A binder for this site has to cover exposed leucines and phenylalanines while also accommodating the arginines and acidic residues around them. Burying nonpolar surface is generally favorable, but burying a charge without a partner is costly. The target was an Mga helix-turn-helix domain-containing protein from Falseniella ignava, and the binder was a 63-residue minibinder with three helices.

Target sequence: MDGRRLILRQILSETTLRKLQLIEHLDLLTNPIEEEQLAAELVVSKRTLKNDIQQINNNFDFLHIHNTCQGIYLTYAEGKNYRAIYRYFLKHELGFRLLDYIFRESNVTLEQVAKELYTSPSTIYRLVNKLNQALEFYHIKICYPSLTFDGEEVDIRFFF

Starting binder: NMGKAAEQLSFLYLFFGSRNPELKPILDEYFDKIENAKSKEEEEKILKEAEKVVEEYEKKKKQ

Modelled complex:
């Protein structure tokens, strides 16, 4: 049951999931954390951690990760909180934008999707394969050459 | 703990909102409510309301 309710995480790319986990980790802390300790707790290199922080700060307008002599900590814009990150990922992450497009449109090709999402067909091909790994849990797959779903239609009770 | 409802609402948006575009603005309103909820109990109430809206929408489509 828990895996079904967390399907969003199974769809996220590895780099996006890592950033989500970084934000979640910092959100739970009450005090700044040392960079080396944070990297160890997240099982990433210091270089990866620094790059992730920079990308998060560049991409999100409602939160900021501070790296100071007192340690690393997270703040939110006025009136914002952690819960806003889920809607942000839904609307900006390529995997979710791909699924949104395929759910809305029938019989689209890799080339059509790549054009719509401003990327290459090879990027879409790799992304579809990755999404199929996540969707396998639900006995659903995205088929070629027309990107259509094959499997039982998901109803609301299955996901709740 | 505060945030699980928002994650679950994201799922409704992805799988039902994408296939039913008129649900997207409705679910965005539920996102606004959940993001401003003051307790886990309030979050769960709001999520339950969103789930009911989606369920009733799906029933109408099958008729």
């Amino acid at each position: 049951m828990d895996g079904r309710r967390l399907i969003l995480r199974q769809i996220l790319s590895e780099t996006t999931l890592r950033k989500l986990q970084l934000i979640e980790h910092l959100d739970l802390l009450t005090n700044p954390i040392e960079e080396e300790q944070l990297a160890a707790e997240l099982v990433v290199s210091k270089r990866t951690l620094k790059n992730d922080i920079q990308q998060i700060n560049n991409n999100f307008d409602f939160l900021h990760i501070h790296n100071t002599c007192q340690g690393i900590y997270l703040t939110y814009a006025e009136g914002k909180n952690y819960r806003a990150i889920y809607r942000y990922f839904l609307k900006h992450e390529l995997g979710f934008r791909l699924l949104d497009y395929i759910f809305r449109e029938s019989n689209v090709t890799l080339e059509q999707v790549a054009k719509e999402l401003y990327t290459s067909p090879s990027t879409i091909y790799r992304l579809v394969n990755k999404l199929n790994q996540a969707l396998e849990f639900y006995h659903i797959k995205i088929c070629y050459p027309s990107l259509t779903f094959d499997g039982e239609e998901v109803d609301i009770r299955f996901f709740f | 703990n505060m945030g699980k409802a928002a994650e679950q609402l994201s799922f409704l948006y992805l799988f039902f909102g994408s296939r039913n575009p008129e649900l997207k603005p409705i679910l965005d309103e539920y996102f606004d409510k959940i993001e401003n909820a003051k307790s886990k109990e309030e979050e769960e109430k709001i999520l339950k309301e969103a789930e009911k809206v989606v369920e009733e929408y799906e029933k109408k489509k099958k008729q």

All structures and binding effects described here were computed, not measured. Residues belong to the binder unless marked as the target's.

The first trial, A6K/F16Y/D28G/F31W, scored far below the starting design. The model could not place this variant reliably. A6 had sat against the target's R83 and Y86, and D28 had formed salt bridges with the target's R87 and K91. Adding a positive charge and removing a negative one on this basic surface may have hurt, as may the larger rings.

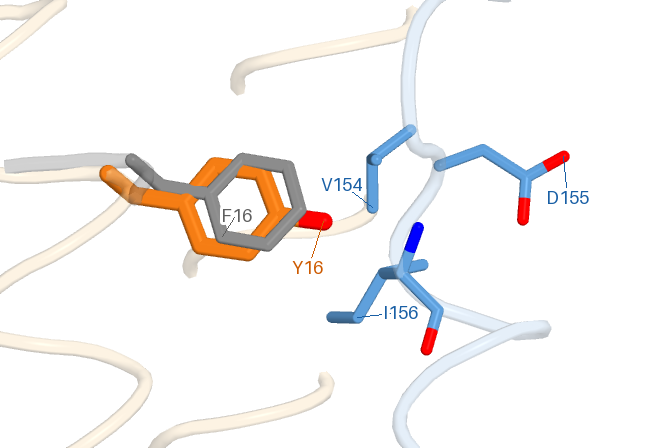
F16Y on the earlier pose near the target's V154, D155 and I156, with the old side chain gray, the new one orange and target residues blue. In every panel, a dashed line is a polar contact in that particular model; some don't hold up in repeat predictions, and the text doesn't count them.

With M2R/E35Q, predicted affinity fell. R2 gained a salt bridge with the target's D27. Q35 kept its backbone hydrogen bonds to the target's N81 and R83 and added others, but the neutral amide lost the salt bridge to the target's R87. That charge pair may have been worth more than the gains.

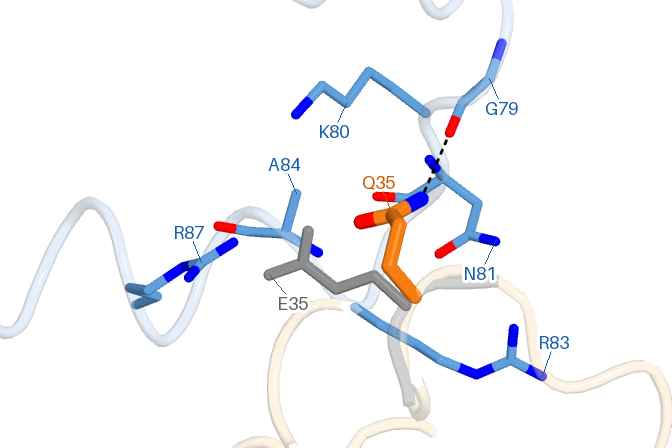
E35Q beside the target's N81, R83, A84 and R87.

S10A/K24Y/F31L/E55A was far inferior by the score. Y24 replaced a salt bridge to the target's D100 with a hydrogen bond. A10 still met the target's L90, but L31 no longer did, and A55 only grazed the target's I156. The loss could not be assigned to one swap.

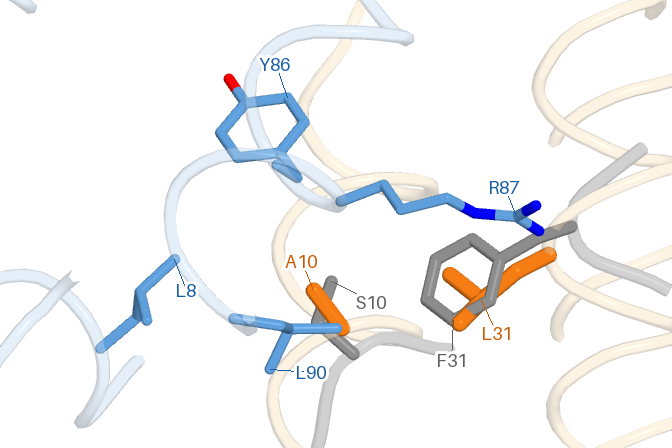
S10A and F31L with the target's Y86, R87 and L90.

Y13R/F16Y made the binder much less likely to bind, by the model. No dependable complex emerged. Y13 had covered the target's L90, a poor neighbor for a charged group, while F16 had lain against the target's D155 and I156, where an added hydroxyl might not fit.

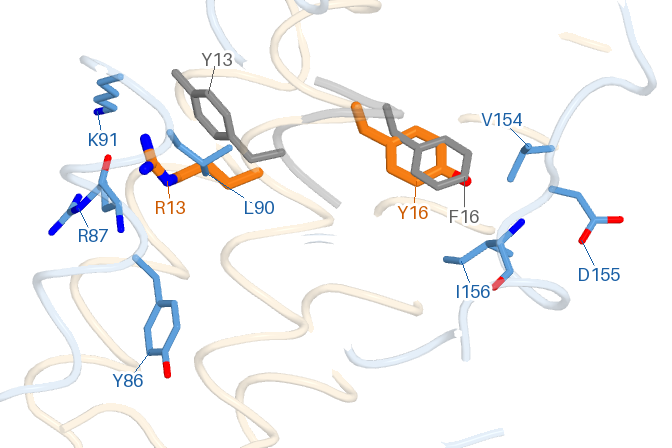
Y13R and F16Y on the earlier pose, with the target's L90, D155 and I156.

E7M/F31Y was predicted to destabilize the complex greatly. Y31 kept the phenylalanine's contacts with the target's R87 and L90. M7 still touched the target's Y86 but gave up the salt bridge to the target's R9, which made the missing charge a plausible cause.

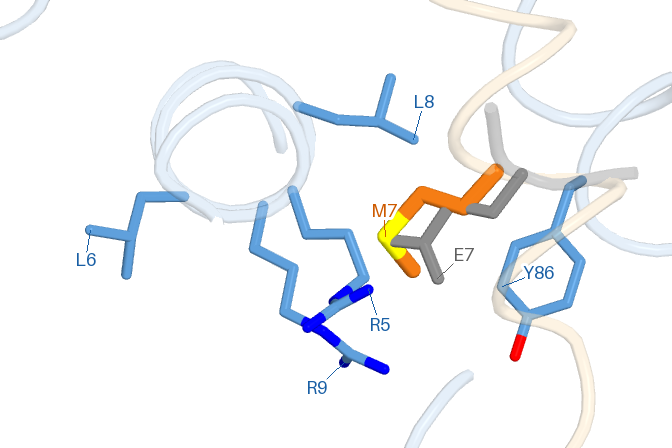
E7M among the target's R5, L8, R9 and Y86.

Predicted affinity fell steeply with G3V/F15H/F16W/K24F. The binder shifted, and none of the new side chains held a lasting contact. F15 had touched the target's F103, F16 the target's I156, and K24 the target's D100, so this variant disturbed both nonpolar packing and charge pairing.

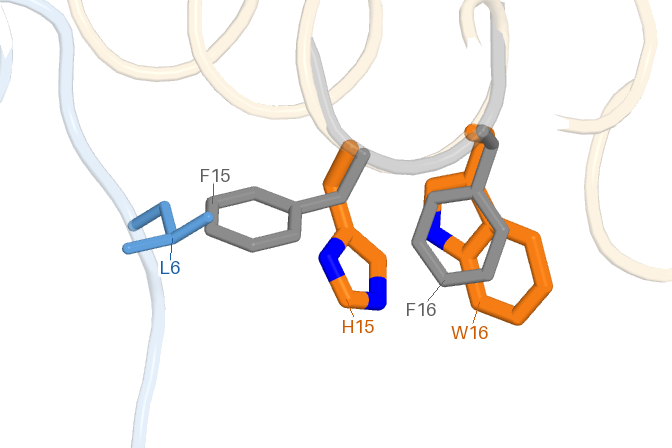
F15H and F16W near the target's L6, with the old binder laid onto the new pose.

F11I raised predicted affinity and was carried forward. Isoleucine contacted the target's I7 and F159, as phenylalanine had. Elsewhere, E7 gained a hydrogen bond to the target's Y86, and E43 settled against the target's R83. The smaller, still nonpolar side chain may have let the binder seat more closely.

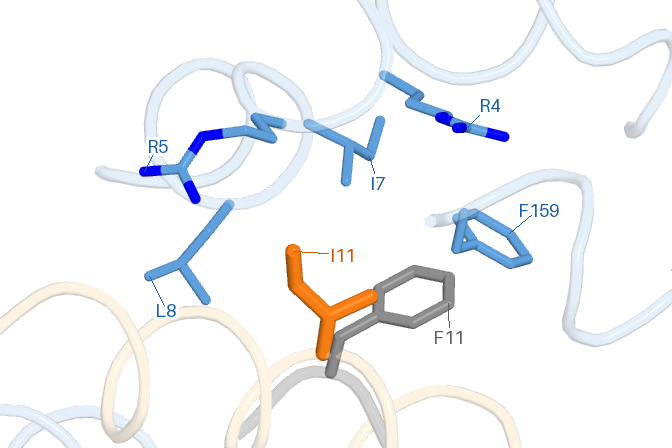
F11I with the target's I7, L8 and F159.

D28S/E35M scored far below the best design so far, now the F11I variant. Its placement was uncertain. Both original carboxylates had paired with the target's R87, and neither serine nor methionine could supply that charge.

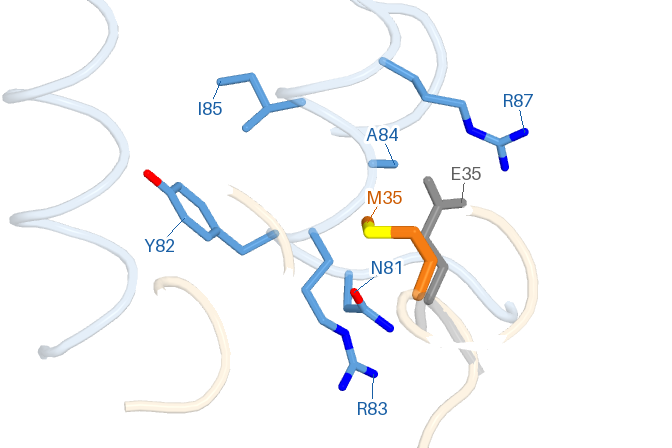
E35M on the earlier pose, near the target's N81, R83 and R87.

By the model, I11K/F15E/R19P/F31M was far less likely to bind. It found no convincing binding position. I11 and F15 had both met the target's I7 and F159, with F15 also reaching the target's F103 and L135. Putting charges into this oily patch probably outweighed whatever the other swaps did.

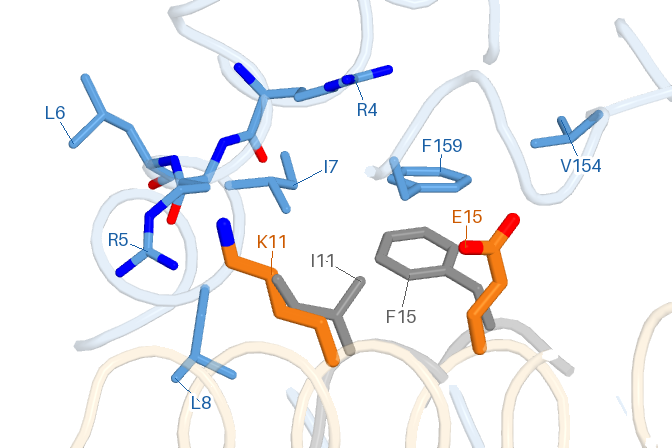
I11K and F15E on the earlier pose, with the target's I7, V154 and F159.

For E43I, the outcome was a large fall in predicted affinity. The model no longer docked the binder with confidence. E43, in the third helix, had rested against the target's R83 and formed a salt bridge with it. Isoleucine could offer only nonpolar contact, suggesting that the charge mattered.

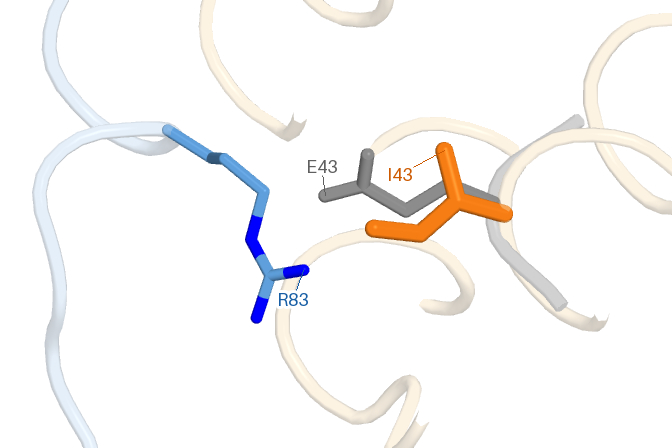
E43I on the earlier pose, next to the target's R83.

E35V proved far inferior by the score. The backbone hydrogen bonds to the target's N81 and R83 survived, but valine lost the salt bridge to the target's R87 and the packing against the target's R83 and A84. Together with the glutamine and methionine variants, this single swap pointed to a need for an acidic side chain here.

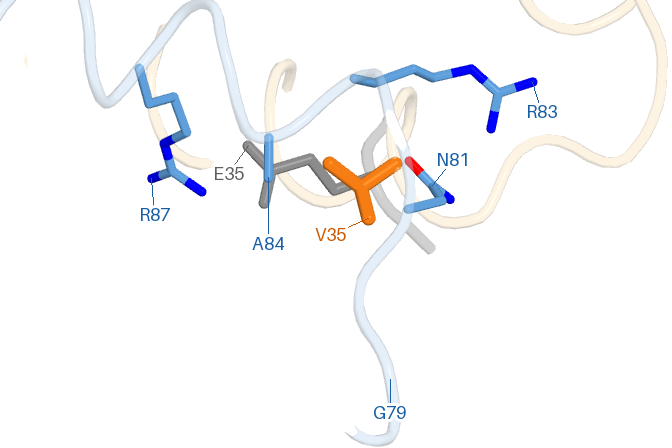
E35V beside the target's N81, R83, A84 and R87.

S10A/R19P/K24R/F31L was predicted to stabilize the complex and became the best design so far. A10 and P19 kept their contacts with the target's L90 and F103, respectively, while L31 made only light contact. R24 gave up the salt bridge to the target's D100 and lay against the target's R104, as arginines can despite their like charges. Y13 gained a hydrogen bond to that same arginine.

No swap could take sole credit. S10A and F31L had also appeared in the third trial, so their presence in a poorly scoring variant had not ruled them out in other company.

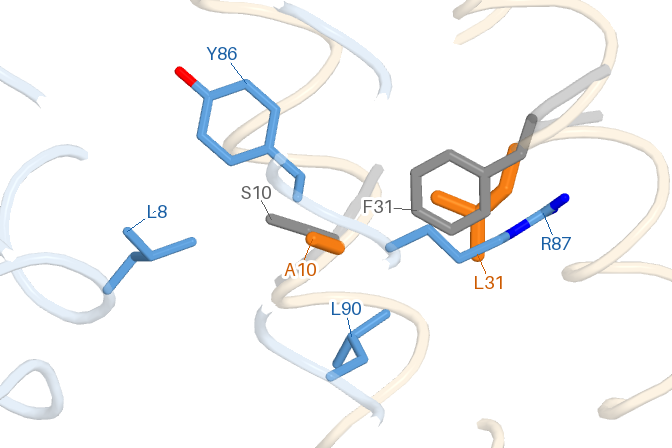
S10A and F31L near the target's Y86, R87 and L90.

V54S/E58R scored far below this new design. V54 had leaned on the target's I156, which the smaller, polar serine hardly reached. R58 removed a like-charge pairing with the target's E153 but formed no salt bridge in its place. Lost nonpolar contact may have outweighed any electrostatic relief.

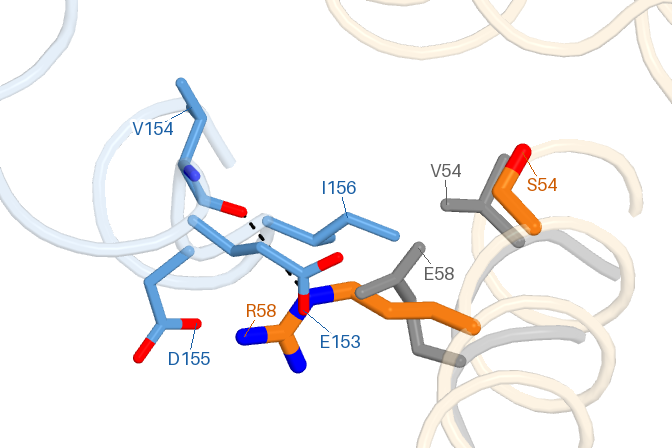
V54S and E58R with the target's E153, D155 and I156.

P19V/K61Y lowered predicted affinity. Valine touched the target's F103 as proline had, and position 61 stayed clear of the target. Y13 lost its hydrogen bond to the target's R104, although other contacts appeared. Proline may have helped shape the loop, but the contacts did not settle the cause.

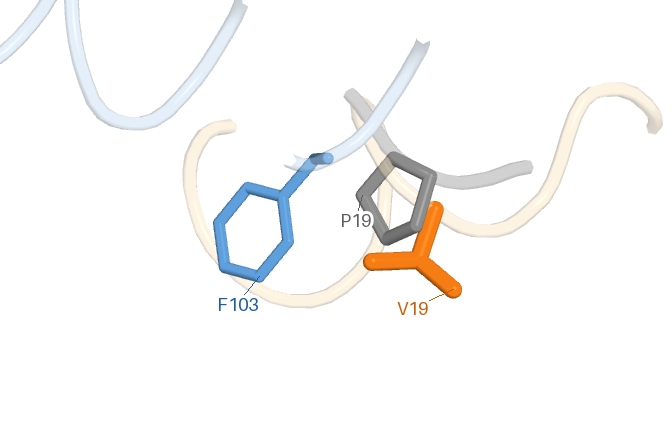
P19V against the target's F103.

R24Y left the binder far less likely to bind, by the model. No reliable arrangement of the two chains was found. Arginine had lain along the target's R104, and every variant with an aromatic ring at position 24 had now fared badly. A long, flexible, basic side chain seemed better suited to this charged edge.

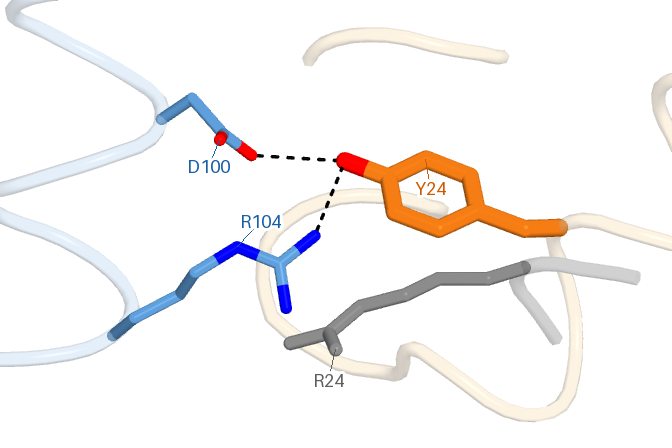
R24Y near the target's D100 and R104.

L12F/S18D/P19K/D32E was predicted to destabilize the complex severely. The model was unsure where it would sit. S18 had hydrogen-bonded to the target's D100, so aspartate would put one acid beside another. The variant also enlarged L12 against the target's I156 and F160, removed the loop proline and lengthened an acid paired with the target's R87, any of which could have contributed.

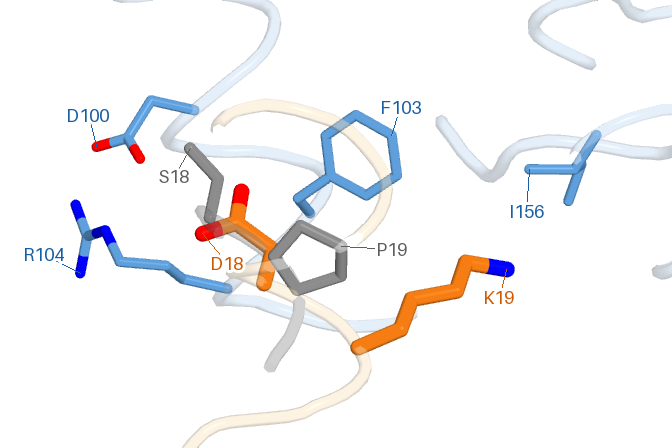
S18D and P19K with the target's D100, F103 and R104.

After E7I, predicted affinity fell sharply. The variant had no well-defined docking position. Glutamate had touched the target's L8 and Y86 while pairing with the target's R9. As with methionine earlier, a nonpolar replacement scored poorly, suggesting that the salt bridge was worth keeping even with the target's acidic E24 nearby.

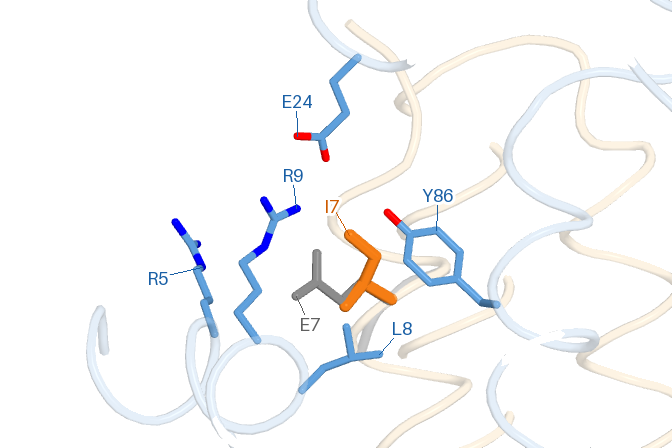
E7I on the earlier pose, among the target's L8, R9, E24 and Y86.

I34V/E55K was superior by the score and was kept. Both positions lost direct contact: V34 no longer made a backbone hydrogen bond to the target's R83, and K55 left the target's I156. Meanwhile A10 gained contact with the target's Y86, L31 with the target's R87, and E35 with the target's R83. A small reseating of the helices may explain the gain, though neither swap was tested alone.

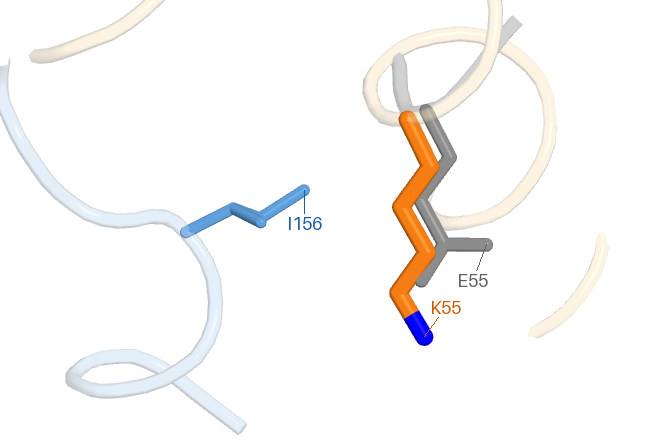
E55K near the target's I156.

That variant was the best overall. It carried S10A/F11I/R19P/K24R/F31L/I34V/E55K, had a confidently modelled interface and scored far above the starting design.

Final binder: NMGKAAEQLAILYLFFGSPNPELRPILDEYLDKVENAKSKEEEEKILKEAEKVVKEYEKKKKQ

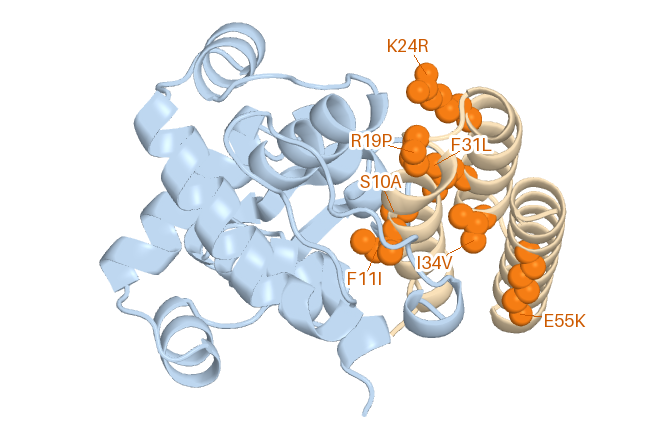
The whole final complex, with the target pale blue, the binder pale orange and the side chains that differ from the start as orange spheres.

The predictions favored a nonpolar first helix flanked by well-placed acids. I11 and F15 covered the target's I7 and F159, with isoleucine preferred over phenylalanine at position 11. L12 and F16 met the target's F160 and I156, respectively, L14 met the target's F96 and L99, and A10 and Y13 covered the target's L90. Variants that put charges on this face scored poorly, though always alongside other swaps.

Among the acids, single swaps gave the clearest support to E7 for the target's R9, E35 for the target's R87 and E43 for the target's R83. D28 and D32 also paired with the target's R87. At the other edge, the best-scoring design placed a neutral S18 at the target's D100, P19 at the target's F103 and R24 along the target's R104.

What the predictions argued against was replacing a paired glutamate with a nonpolar residue, putting an aromatic ring at position 24 and, less certainly, adding an acid at position 18 or a small polar residue at position 54. They favored designs that kept the glutamate salt bridges and fitted modestly sized nonpolar side chains between them.